The binder covers a patch of the target where helices and strands meet. The patch combines a cluster of glutamates with exposed leucine, isoleucine and phenylalanine side chains and a few basic residues. The target is a nucleotidyltransferase domain-containing protein from Bacteroidota, and the binder is a 118-residue nanobody (VHH).

Target sequence: MENTLNSLISSLKLLSNNKCYLFGSIIDENRNLKNDIDILILYKNENEPKIIREKLDQILILFPIHIIFLTYEEEDELNFIQRVNAVLI

Starting nanobody: QVQLVESGGGLVRPGGSLRLSCAASGSTISGFILGWYRQAPGKQRELVARILPKGRTTYADSVKGRFTISRDNAKNAVYLQMNSLKPEDTAVYYCNARDPDRGLREYWGQGTQVTVSS

Numbering runs sequentially along each chain and follows no antibody scheme. All structures and effects on binding described here are computed, so they are plausible estimates at best and none has been measured.

In the starting model, the binder's CDR2 faces the acidic cluster. Its R50 forms salt bridges with target E46 and E74, while its L52 and K54 lie against target E77. In CDR3, L104 rests on target I68, L70 and F80, and R98 hydrogen bonds to the backbone of target F69. Each trial makes one mutation in the parent, meaning the best binder so far, and is compared with that parent.

## Trial 1: D101Q

The CDR3 mutation D101Q is predicted to be neutral. Binder D101 forms a salt bridge with target R83, whereas the uncharged glutamine only grazes that arginine. The ion pair therefore seems to contribute little, as is common when water competes for both charges. The parent is unchanged.

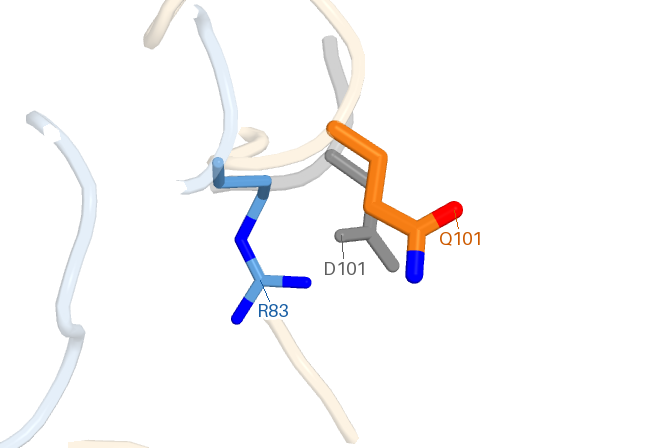
Close-up of D101Q with target R83, showing the old side chain in gray, the new one in orange and the target in blue. These views use one predicted model apiece and draw its polar contacts as dashes; the discussion ignores those that don't recur across predictions.

## Trial 2: G103V

G103V, also in CDR3, has a neutral predicted effect. The glycine makes only marginal contact with target H66, I68 and F80, and valine adds nonpolar packing against target F23 and F80. Reaching these aromatic rings is apparently not enough to improve the design, and the mutation is not kept.

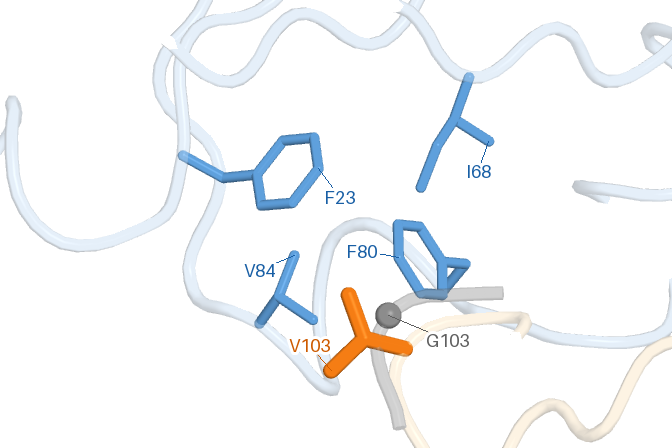
G103V with target F23, I68, F80 and V84.

## Trial 3: L52Y

With L52Y in CDR2, the binder underperforms the parent in silico. The leucine lies against target E74 and E77, whose methylene groups offer some nonpolar surface despite their charged tips. A bulky aromatic ring may fit poorly here, but the variant has no reliable modelled pose in which to check this. Leucine stays.

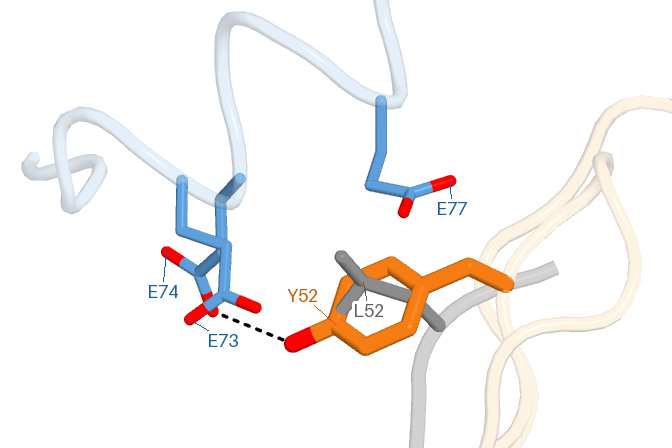
L52Y with target E73, E74 and E77.

## Trial 4: R56N

The prediction for R56N in CDR2 is neutral. Although arginine complements the local negative charge, it only brushes target E73 and E77. The shorter asparagine forms a hydrogen bond with target E77, which may simply offset the loss of a loose electrostatic attraction. The parent retains R56.

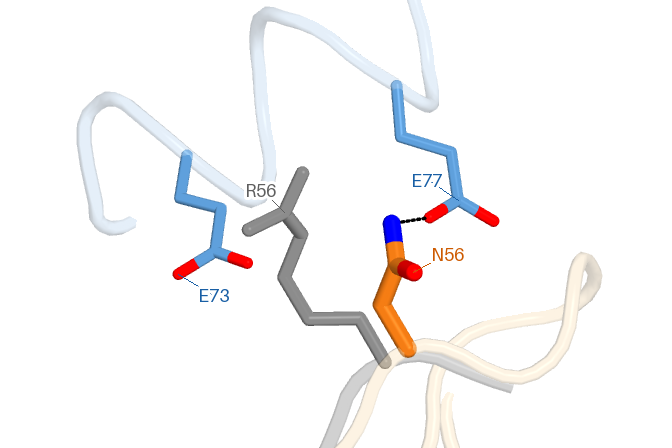
R56N with target E73 and E77.

## Trial 5: P100G

P100G in CDR3 performs on a par with the parent in silico. Proline rests against target L78 and R83. Glycine gives up that packing and makes a backbone hydrogen bond to target R83, while binder I33 gains contact with target E74. These gains may balance the loss of the rigid proline ring. The mutation is not carried forward.

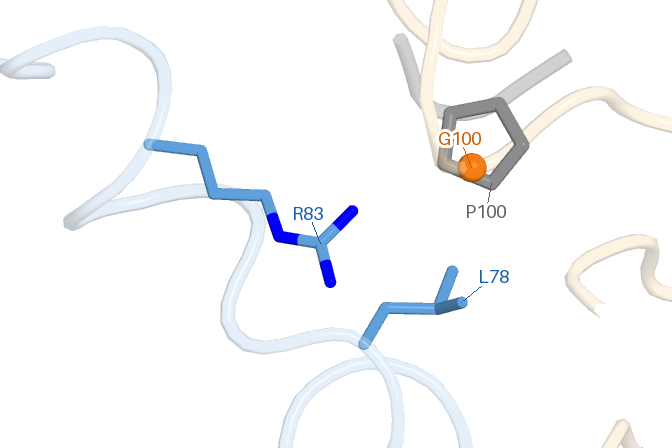
P100G with target L78 and R83.

## Trial 6: G103L

G103L in CDR3 is predicted to be beneficial. Where glycine hardly reaches the target, leucine packs against target F80, and binder I33 again picks up target E74. Neither contact explains the gain alone, since each also appears in a neutral trial. Leucine branches farther from the backbone than valine and may fill the space with less strain on the loop. This variant becomes the parent.

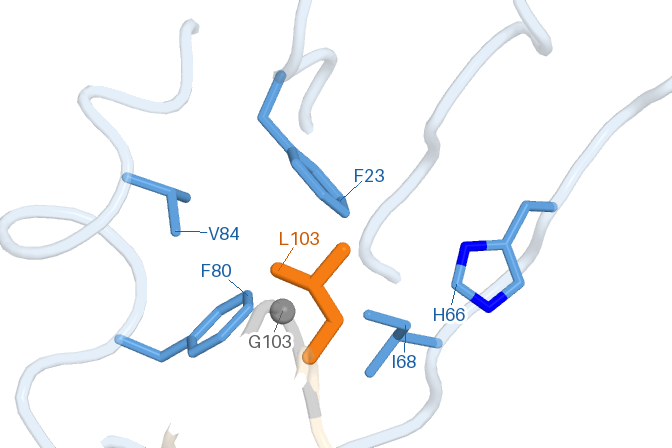
G103L with target F23, H66, I68, F80 and V84.

## Trial 7: L52K

The CDR2 mutation L52K is predicted to be strongly deleterious. Lysine might seem a natural partner for target E74 and E77, which the leucine contacts, yet the variant cannot be placed on the target with confidence. Together with the tyrosine result, this suggests that side-chain fit matters more here than complementary charge. The parent stands.

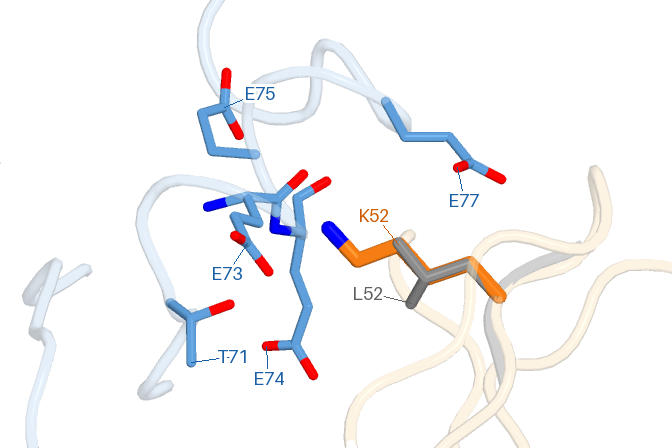
L52K, with the variant laid onto the earlier design's pose, beside target T71, E73, E74, E75 and E77.

## Trial 8: L52I

L52I, at the same CDR2 position, underperforms in silico. The parent's packing against target E74 and E77 gives way to an uncertain pose. Isoleucine matches leucine in size and nonpolar character but branches at the β-carbon, so the site appears sensitive to shape. Leucine is retained, having fared better than tyrosine, lysine and its own isomer.

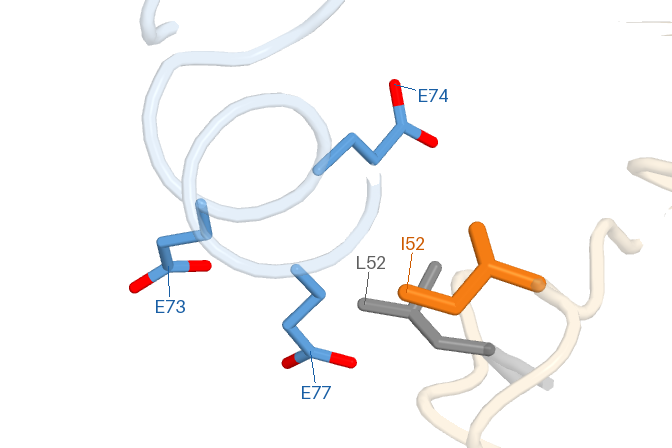
L52I with target E73, E74 and E77.

## Trial 9: L103D

Introducing L103D into CDR3 is predicted to be neutral. The side chain's contact shifts from target F80 to target F23, and binder I33 loses its packing against target E74. That a carboxylate can stand in for leucine argues against a strict need for hydrophobicity. Both residues branch at the γ-carbon, and this shared outline may be what counts. The parent keeps L103.

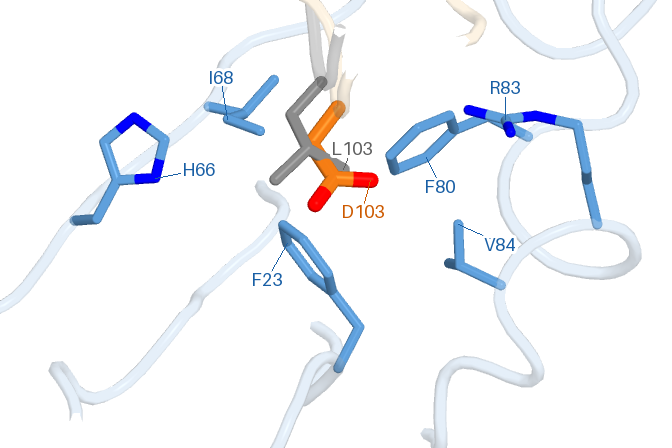
L103D with target F23, H66, I68, F80, R83 and V84.

## Trial 10: T58S

The CDR2 variant T58S outperforms the parent in silico. Threonine only skims target E73, and serine, which lacks its methyl group, has no persistent target contact. Elsewhere, the backbone of binder P100 gains a hydrogen bond to target R83. The benefit may come indirectly from how the nanobody sits, as the local contacts do not explain it. T58S joins G103L in the parent.

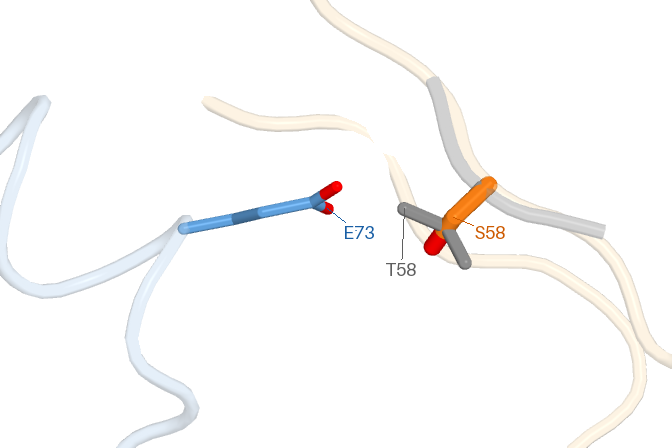
T58S with target E73.

## Trial 11: L104D

L104D in CDR3 has a deleterious predicted effect. Leucine covers target I68, L70 and F80, whereas aspartate keeps only a glancing contact with target I68. The neighboring binder residue L103 takes up packing against target I68 and L70, apparently without making good the loss. A short, charged side chain is probably a poor match for this nonpolar surface, and the mutation is dropped.

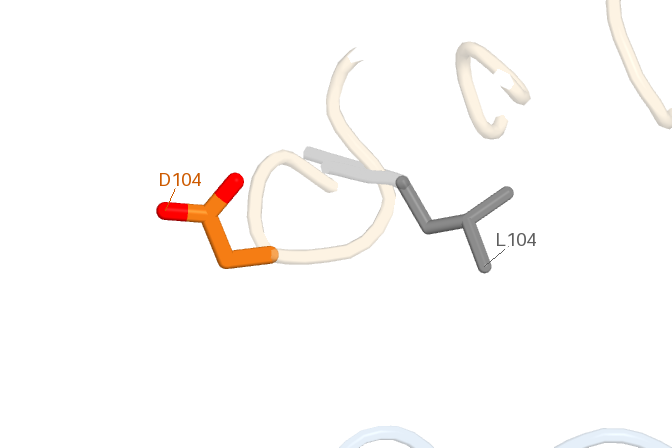
L104D, with the old binder laid onto the new pose and no target residue close enough to be drawn.

## Trial 12: K54N

With K54N in CDR2, the design underperforms by a wide margin in silico. The lysine packs against target E77 and also hydrogen bonds to it through its backbone. Asparagine could in principle keep the backbone bond, but no dependable pose emerges. The length of lysine, its positive charge or both may help seat the loop on the acidic helix. The parent retains K54.

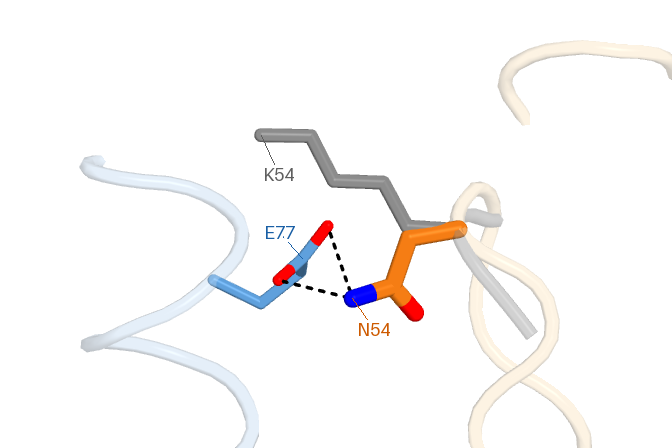
K54N with target E77.

## Trial 13: L103V

L103V in CDR3 is predicted to be strongly deleterious. In the current parent, leucine contacts target F23 and F80. Valine keeps the first but exchanges the second for target I68, and the backbone hydrogen bond from binder P100 to target R83 disappears. Valine also fails to improve on glycine in trial 2, so its β-branched shape may suit this loop less well than that of leucine or aspartate. Leucine stays.

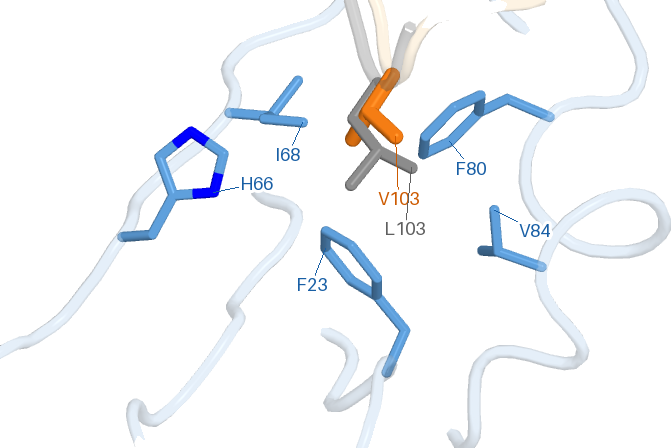
L103V with target F23, H66, I68, F80 and V84.

## Trial 14: R50M

The CDR2 mutation R50M markedly underperforms in silico. Arginine forms salt bridges with target E46 and E74 and also packs against the latter. Methionine is long and flexible but can form neither ion pair, and the variant lacks a confident placement. This arginine probably anchors the binder on the acidic cluster, and it is retained.

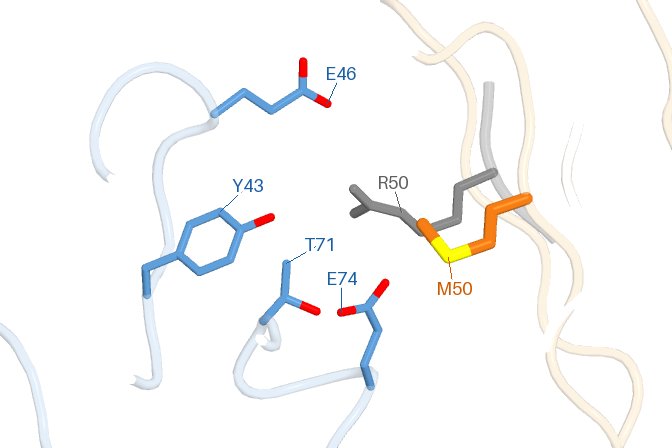
R50M with target Y43, E46, T71 and E74.

## Trial 15: I33M

I33M in CDR1 is predicted to be deleterious. Isoleucine sits against target E74 and L78, whereas methionine reaches target L70 instead, and the wider interface rearranges. Binder G55 gains a backbone hydrogen bond and binder R56 a salt bridge, both with target E77.

At the same time, target E46 loses its salt bridge with binder R50 and its packing with binder L47, and ends up near the like-charged binder D61. The hydrogen bond from binder R98 to the backbone of target F69 is also lost. These costs seem to outweigh the new contacts, and the parent is unchanged.

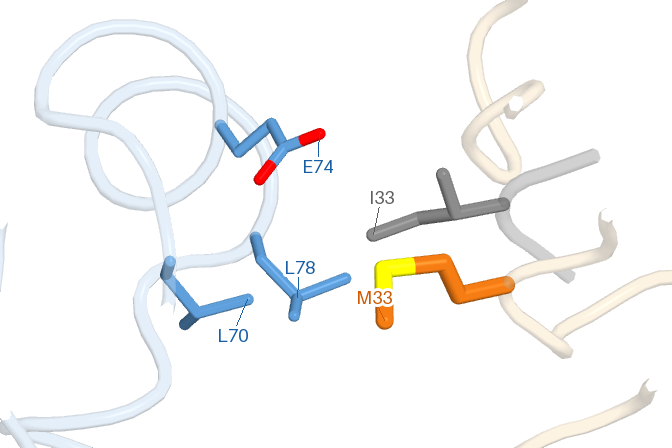
I33M with target L70, E74 and L78.

## Trial 16: L104F

L104F in CDR3 greatly outperforms the parent in silico. Phenylalanine preserves the contacts with target I68, L70 and F80 and extends them to target L78. The larger ring probably covers this nonpolar patch more fully, in keeping with the predicted order of aspartate below leucine below phenylalanine. The mutation is kept.

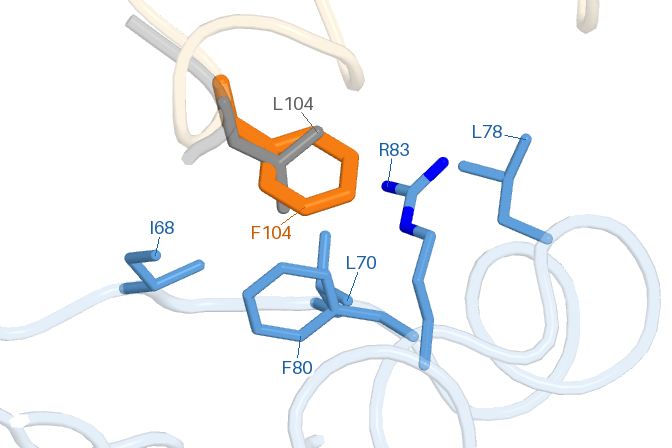
L104F with target I68, L70, L78, F80 and R83.

## The resulting design

The best design overall carries T58S, G103L and L104F. It far outperforms the starting nanobody in silico, and its interface is predicted with moderate confidence.

Final nanobody: QVQLVESGGGLVRPGGSLRLSCAASGSTISGFILGWYRQAPGKQRELVARILPKGRTSYADSVKGRFTISRDNAKNAVYLQMNSLKPEDTAVYYCNARDPDRLFREYWGQGTQVTVSS

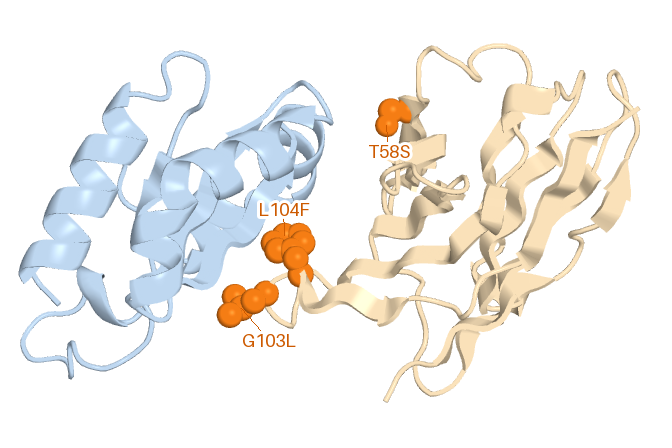
The whole final complex, with the target in pale blue, the binder in pale orange and the side chains changed by T58S, G103L and L104F as orange spheres.

## What the predictions favor

The predictions favor a binder that engages both the nonpolar and the acidic parts of this surface. The patch formed by target I68, L70, L78 and F80 is best served by a large hydrophobic side chain at binder position 104, with phenylalanine the best of those tried. At binder position 103, shape appears to matter more than polarity, since leucine and aspartate do comparably well and leucine beats both glycine and valine.

On the acidic side, the models favor binder R50 bridging target E46 and E74, binder L52 fitted against target E74 and E77, and binder K54 alongside target E77. Binder I33 links the two regions by touching target E74 and L78. Serine is preferred to threonine at binder position 58, for reasons that remain unclear, while binder positions 56, 100 and 101 each tolerate the one substitution tried.

The changes to avoid in the binder, according to these predictions, are aspartate at 104, valine in place of leucine at 103, methionine at 33 and loss of the long basic side chains at 50 and 54. Binder L52 is also best left alone, even when the replacement is a close isomer or carries a charge that complements the target.